Student: The target is a bacterial protein containing an FeS cluster biogenesis domain, and the binder is an 80-residue miniprotein.

Target sequence, possibly just one domain: MFGLTSKEVQITPEALDYLQKQVLEVDDAIGIKLMILTGKGCSGNEYDMKPLTSENITNNDDVIEYEGKLKLIIPKKDGLRFFGTKIDYITDNLGSSRIVIVNPNETARCGCGESISF

Starting binder: GEPTIELEFTVRAGGRTYRKRLRLASDGDFPVEAFRNPEIRRDLRERIRAALAGNPDEDPEELRRYARNYLRFKLPQLLQ

Computed backbone of the complex, before any changes:
């Protein structure tokens, strides 16, 4: 069991349900692409999550399956940065819900929490 | 001193060829035997190559840290 699997990138049941619904709302989407955008914000990086169709998957991607409900696609160039990541869906004190990514490879985030250092 | 493991690889990205050497220590938290696993070494090499293909100027110290974290998550699975 080598490479990037559901053991190394974990998704909570709440996040899994939410992400599955996001995929179902987009025609021809087969999963969620998770990647790291560089050259962004105060810390230089941001996560990006979006629905993806099958014609956009290449052999430069890892494809992780979760209980037959969701495929998560991560470009291989970003893979090393995701080992040990947990993806959750939480509700804040203002009643807003969002995806939260907890990643042990981060060294800092900016004050707003959207820009990341590795 | 402490045991070390060197990983050497060649990567082609953007029409250029990059030669990189990473020295990883078995720093007392991980047994060197897991670090010497041929499948781990192969997978690590491929992932470092992919990272460099996507970002050729990646800091070697950051790559070393990512590789340590990779081992932290793969080692328990290998011992089960």
């Amino acid at each position: 069991m080598f490479g990037l699997t559901s053991k190394e990138v974990q998704i909570t049941p709440e996040a899994l349900d939410y992400l599955q619904k996001q995929v179902l709302e987009v025609d021809d989407a087969i999963g969620i692409k998770l990647m790291i955008l560089t050259g962004k914000g105060c810390s230089g990086n941001e996560y990006d999550m979006k629905p993806l169709t099958s014609e956009n998957i290449t052999n430069n991607d890892d494809v992780i399956e979760y209980e037959g409900k969701l495929k998560l696609i991560i470009p291989k160039k970003d893979g090393l940065r995701f080992f040990g990541t947990k993806i959750d869906y939480i509700t804040d004190n203002l009643g807003s819900s969002r995806i939260v990514i907890v990643n042990p490879n981060e060294t800092a985030r900016c004050g707003c929490g959207e820009s990341i250092s590795f | 001193g402490e045991p070390t493991i060197e990983l050497e690889f060649t990567v082609r990205a953007g029409g250029r060829t990059y030669r990189k050497r990473l020295r990883l220590a078995s720093d007392g938290d991980f047994p060197v035997e897991a670090f010497r696993n041929p499948e781990i070494r192969r997978d690590l090499r491929e992932r470092i190559r992919a990272a460099l293909a996507g970002n050729p100027d990646e800091d070697p110290e950051e790559l070393r840290r990512y590789a340590r974290n990779y081992l932290r998550f793969k080692l328990p699975q290998l011992l089960q």

Where do they meet?

Tutor: The binder's second and third helices lie against the target's helical stretch around L80 and R81, and against loops carrying F2, G3, E8, F83, N105 and F118. All structures and outcomes here are computed predictions, with nothing measured at the bench.

Student: Each step mutates the best binder so far, the incumbent. Take A50V/A51R/Y66F. A50 rests on the target's K76 and A51 grazes K77, while Y66 lies against L80, R81, N105 and F118 and hydrogen-bonds to R81.

Tutor: By the model, this variant is far less likely to bind, and it has no reliable placement. Phenylalanine lacks tyrosine's hydroxyl and both alanines grow, but the three effects can't be separated.

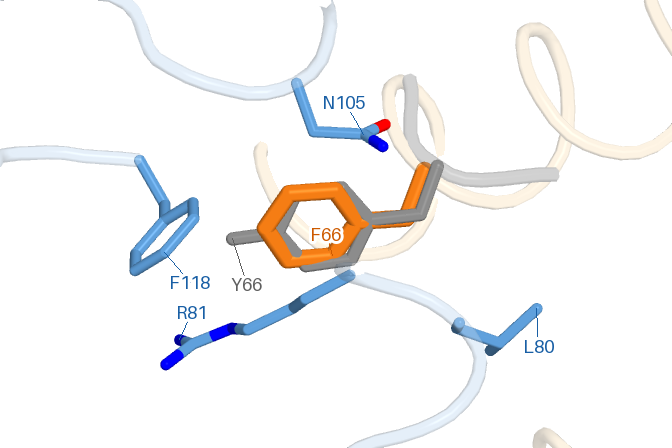
Y66F beside the target's L80, R81, N105 and F118, with the old side chain gray, the new one orange and target residues blue. Here and below, any dashes link polar atoms that lie close in one sampled model; the text follows the consensus of the predictions, so the two can differ.

Student: What about R47E/E58Q/Y70H? R47 forms a salt bridge with the target's D62 and touches G3, L80 and F83. E58 pairs with R81, and Y70 covers L80 and F83.

Tutor: Predicted binding becomes much less likely, with no dependable structure. Plausibly, reversing one charge and neutralizing another removes both salt bridges, while histidine makes a poorer cover for hydrophobic residues.

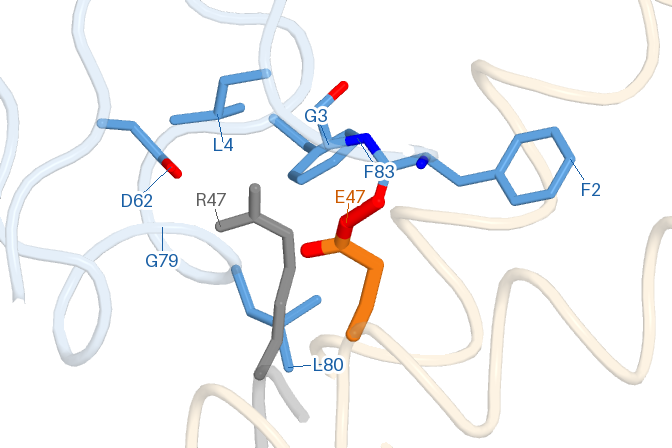
R47E with the target's G3, D62, L80 and F83.

Student: And N69L/K74N? N69 hydrogen-bonds to the target's N105. K74 pairs with E8, leans on F2 and bonds to the backbone of M1 and G3.

Tutor: The model finds binding far less likely and cannot settle on an arrangement. Leucine's side chain can't hydrogen-bond, and asparagine lacks lysine's reach and charge, so either could matter.

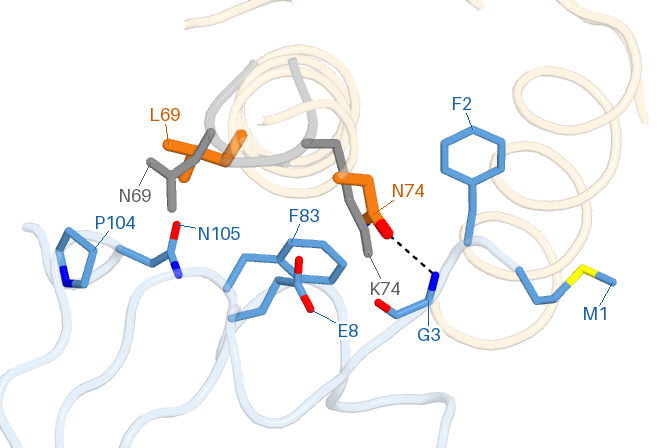
N69L and K74N near the target's F2, G3, E8 and N105.

Student: In A50S/R65L, the alanine sits against the target's K76, and the arginine bonds to the backbone of N105.

Tutor: The chance of binding falls steeply in the model, and the complex is too uncertain to read. Losing arginine's hydrogen bond or making position 50 polar might contribute.

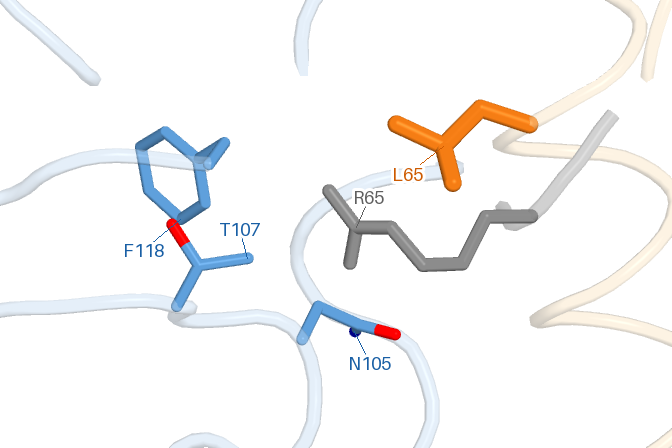
R65L with the target's N105, T107 and F118.

Student: How about D43E/Y66L? D43 bonds to the backbone of the target's G3, and Y66 has its contacts around R81.

Tutor: This one is more likely to bind, by the model, and becomes the incumbent. E43 keeps the G3 bond and also reaches F2. L66 still contacts L80, R81 and N105, giving up F118 and the hydrogen bond. The binder's E62 now pairs with R81 and touches F118, although R65 loses its N105 bond. Perhaps the smaller leucine makes room for E62, but the two mutations share the credit.

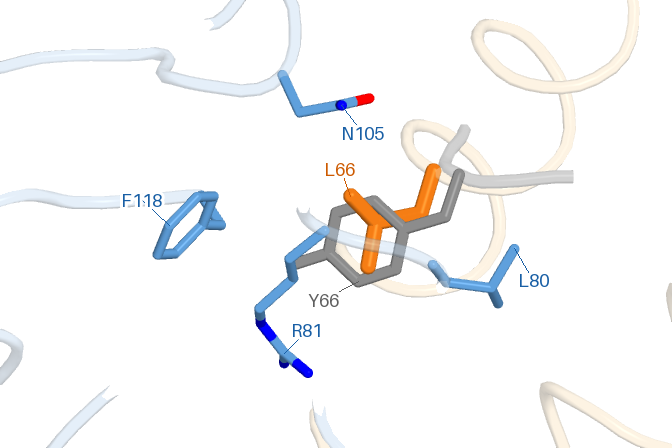
Y66L among the target's L80, R81, N105 and F118.

Student: Then L44T/A51F. L44 only brushes the target's L80, as A51 does K77.

Tutor: The prediction makes it less likely to bind. T44 has no lasting contact, while F51 lies on L80 and R81. The binder's E62 loses its R81 salt bridge and E43 its G3 bond, so the new ring may disturb more than it adds.

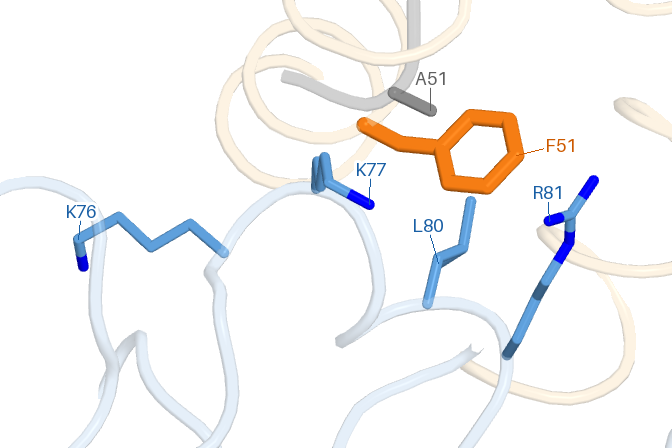
A51F near the target's K76, K77, L80 and R81.

Student: What happens with R47G/K74W? In the incumbent, R47 pairs with the target's D62 and touches L80, while K74 pairs with E8 and touches F2.

Tutor: Binding is less likely, according to the model. G47 hardly reaches L80, and W74 rests on M1. Both salt bridges are gone, a probable cause, and glycine may also loosen the helix.

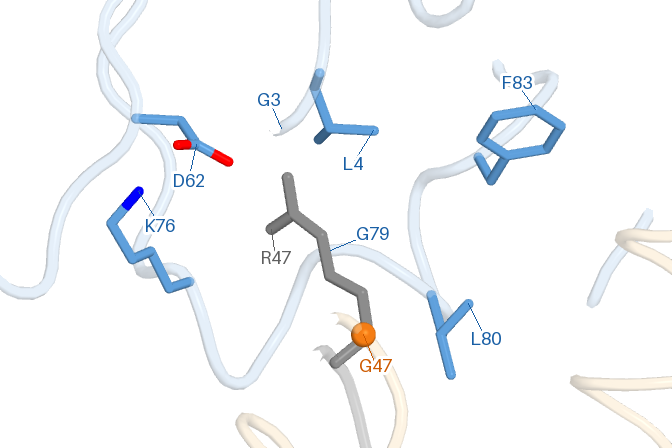
R47G with the target's D62, L80 and F83.

Student: Consider E43M/N69Y. E43 touches the target's F2 and bonds to the G3 backbone, and N69 bonds to N105.

Tutor: The model rates it much less likely to bind and offers no trustworthy structure. Methionine can't match glutamate's hydrogen bonding, and tyrosine may be too bulky beside N105.

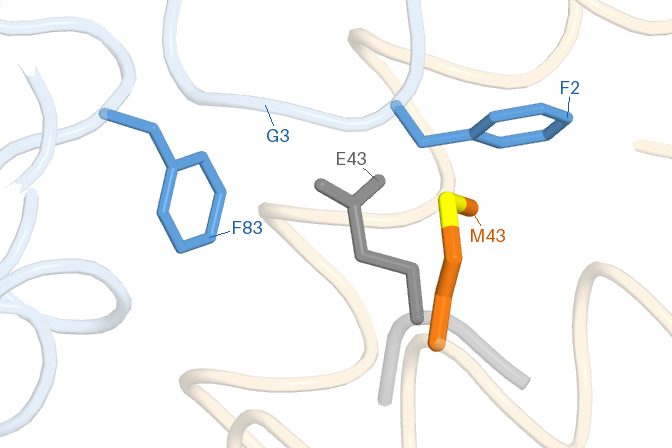
E43M beside the target's F2, G3 and F83.

Student: Now E33S/Y70F/F73V. E33 has no regular target contact, Y70 covers the target's L80 and F83, and F73 currently touches K7, E8 and G84.

Tutor: Together they make binding more likely in the model, so this is the new incumbent. S33 stays off the interface, F70 keeps both partners, and V73 sits on F83. The binder's N69 gains a bond to the F83 backbone, though K74 leaves F2 and R47 nears the like-charged K76. Trimming the side chains at 70 and 73 may let the helix fit more snugly, but no mutation is isolated.

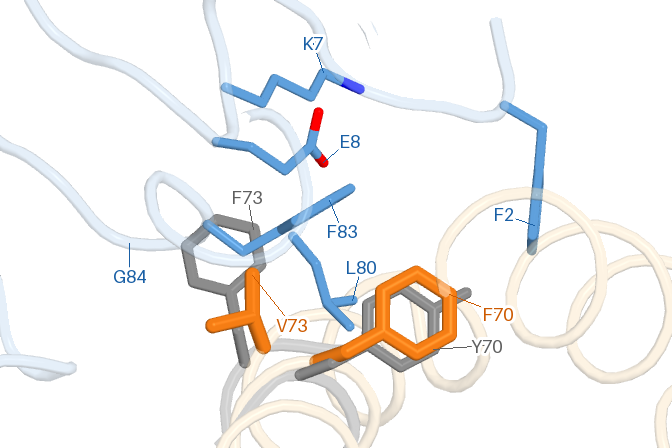
Y70F and F73V with the target's K7, E8, L80, F83 and G84.

Student: And D29E/R72K? D29 has no consistent partner, and R72 just skims the target's P104.

Tutor: It is about as likely to bind, by the model, and the incumbent stays. Neither new residue holds a contact. Both swaps preserve charge outside the main interface, which probably explains it.

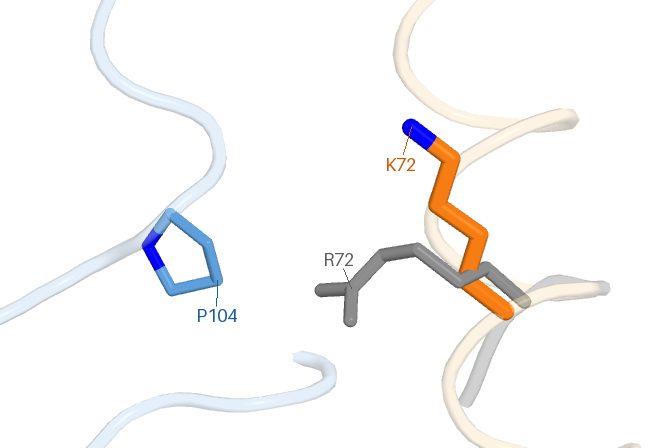
R72K near the target's P104.

Student: L7M/R41Q changes the binder's first strand and second helix, where neither residue steadily touches the target.

Tutor: Binding comes out more likely in the prediction, and this variant takes over as incumbent. M7 and Q41 also lack steady contacts, and the only addition is the binder's V73 touching the target's E8. The contacts don't really explain the gain.

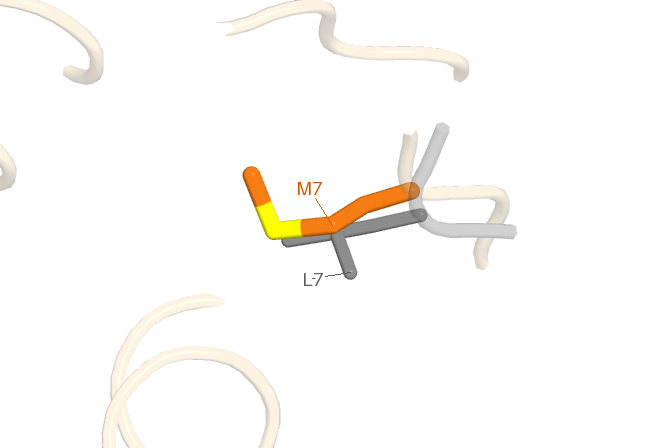
L7M, with no target residue close enough to draw.

Student: What of L66Y/V73I? L66 lies against the target's L80, R81 and N105, and V73 against E8 and F83.

Tutor: The model judges it far less likely to bind. Y66 regains F118 and its R81 hydrogen bond, and I73 touches F83 and G84. However, the binder's E62 loses its R81 salt bridge and N69 its N105 bond. That mirrors the earlier Y66L step and suggests tyrosine competes with E62, though isoleucine may contribute.

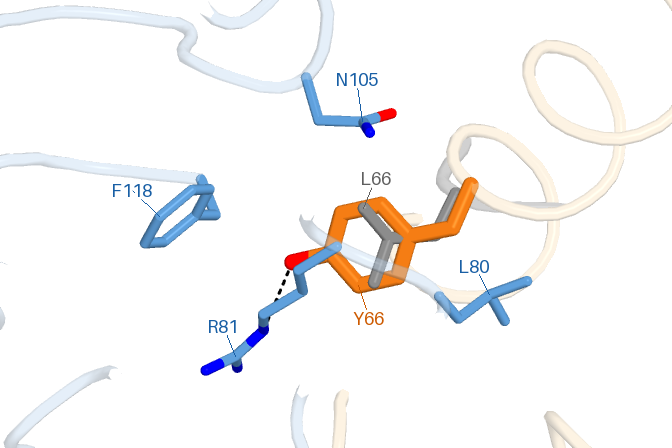
L66Y with the target's L80, R81, N105 and F118.

Student: Take E43N/E58L/N69L. E43 meets the target's F2 and G3, E58 pairs with R81, and N69 bonds to both N105 and the F83 backbone.

Tutor: Its modelled likelihood of binding is much lower. N43 bonds to the backbone of F2 instead of G3, L58 scarcely reaches R81, and L69 merely rests on P104 and N105. The hydrophobic contact apparently can't replace a salt bridge and two hydrogen bonds.

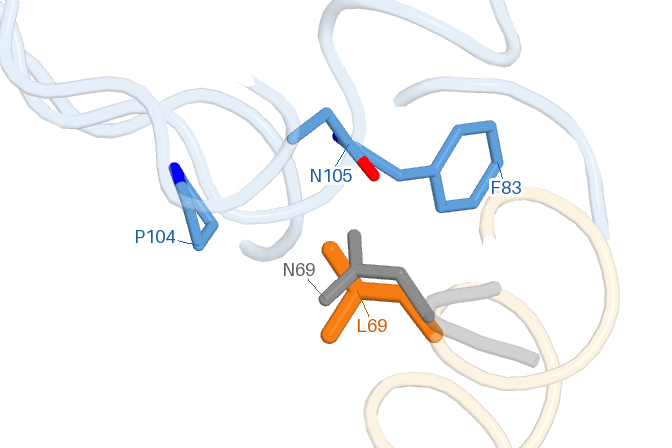
N69L beside the target's F83, P104 and N105.

Student: With A51E/N69I, the alanine grazes the target's K77, and the asparagine has those same two hydrogen bonds.

Tutor: Far less likely to bind, says the model, with no credible placement. Glutamate might seem to suit the nearby lysine, but isoleucine can make neither of asparagine's bonds, which may be the greater effect.

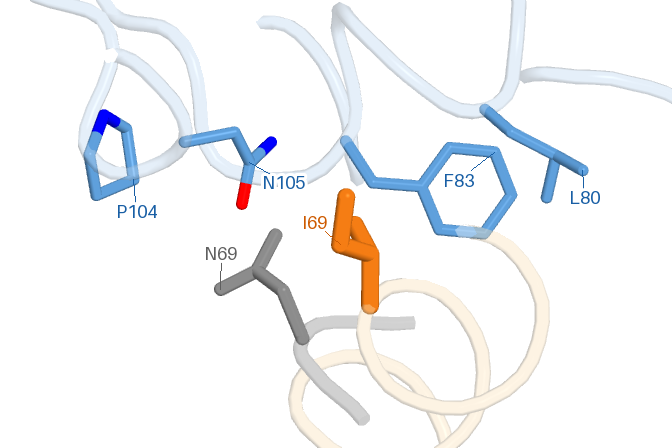
N69I with the target's L80, F83, P104 and N105.

Student: How does V73Y/K74Q fare? V73 touches the target's E8 and F83, while K74 pairs with E8 and bonds to the G3 backbone.

Tutor: By the model, it is less likely to bind. Y73 spreads over F83, G84 and P104, and Q74 keeps the G3 bond and touches F2. But the E8 salt bridge disappears, as does the bond from the binder's E43 to G3. The extra packing seems not to repay those losses.

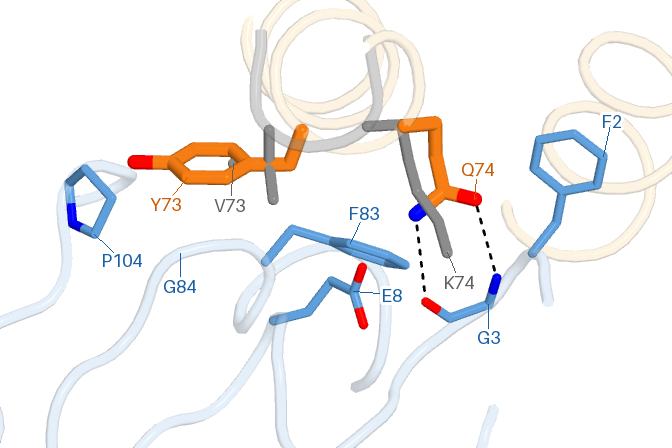
V73Y and K74Q near the target's F2, G3, E8, F83 and P104.

Student: And E39D/A50L/G54A? E39 touches the target's F2, A50 sits on K76, and G54 barely reaches K77.

Tutor: The predicted chance of binding is essentially unchanged, so the incumbent remains. D39 lets go of F2, L50 stays on K76, and A54 meets K77. Small gains and losses may cancel, and position 50 appears to have room for a larger side chain.

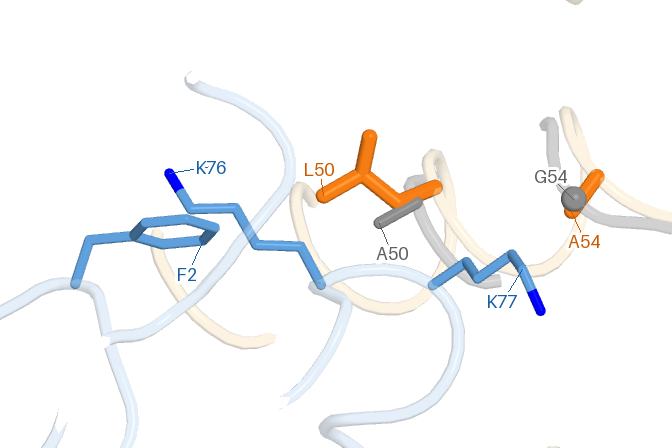
A50L and G54A with the target's F2, K76 and K77.

Student: Then A50V/N69Y/F70Q. A50 contacts the target's K76, N69 bonds to F83 and N105, and F70 covers L80 and F83.

Tutor: The model considers binding much less likely and finds no convincing arrangement. Glutamine puts a polar group against a hydrophobic patch, and tyrosine probably disrupts asparagine's bonds. Valine's share is unknown.

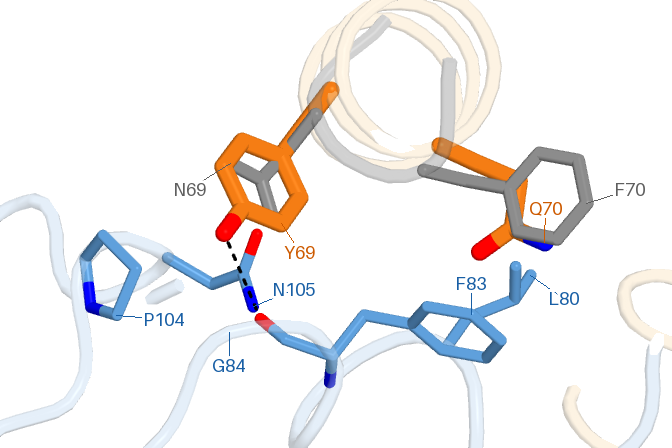
N69Y and F70Q beside the target's L80, F83, P104 and N105.

Student: Which design is best overall?

Tutor: The incumbent from the L7M/R41Q step, carrying L7M/E33S/R41Q/D43E/Y66L/Y70F/F73V. By the model, it is far more likely to bind than the start, and its interface is confidently predicted.

Its sequence: GEPTIEMEFTVRAGGRTYRKRLRLASDGDFPVSAFRNPEIQRELRERIRAALAGNPDEDPEELRRLARNFLRVKLPQLLQ

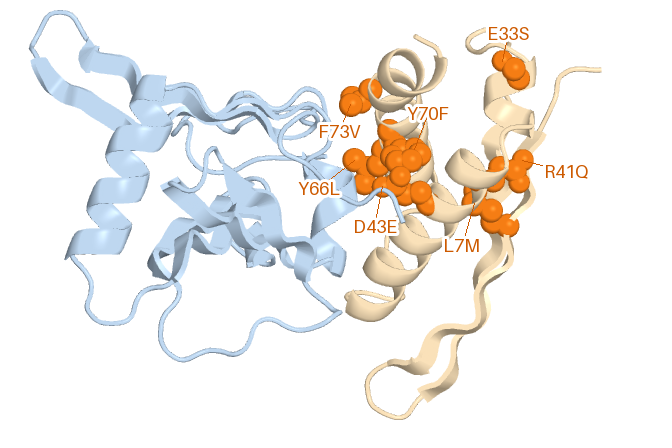
The final complex, with the target pale blue, the binder pale orange and side chains differing from the start as orange spheres.

Student: So what does this target want from a binder?

Tutor: The predictions favor a hydrophobic center ringed by specific polar contacts. On the binder, that means leucine at 66, phenylalanine at 70 and a compact valine at 73, together covering the target's L80 and F83. Around them, the binder's R47 pairs with the target's D62, K74 with E8, and both E58 and E62 with R81. Glutamate at 43 reaches the G3 backbone, and asparagine at 69 bonds to N105 and the F83 backbone. Every variant replacing that asparagine is predicted to be far less likely to bind, though each carries other mutations too.

The predictions argue against removing those charges, trading hydrogen-bonding side chains at 43 and 69 for hydrophobic ones, making 70 polar, or adding bulk at 51, 66 and 73. Since the mutations come in groups, these preferences are inferences, and actual binding remains unknown.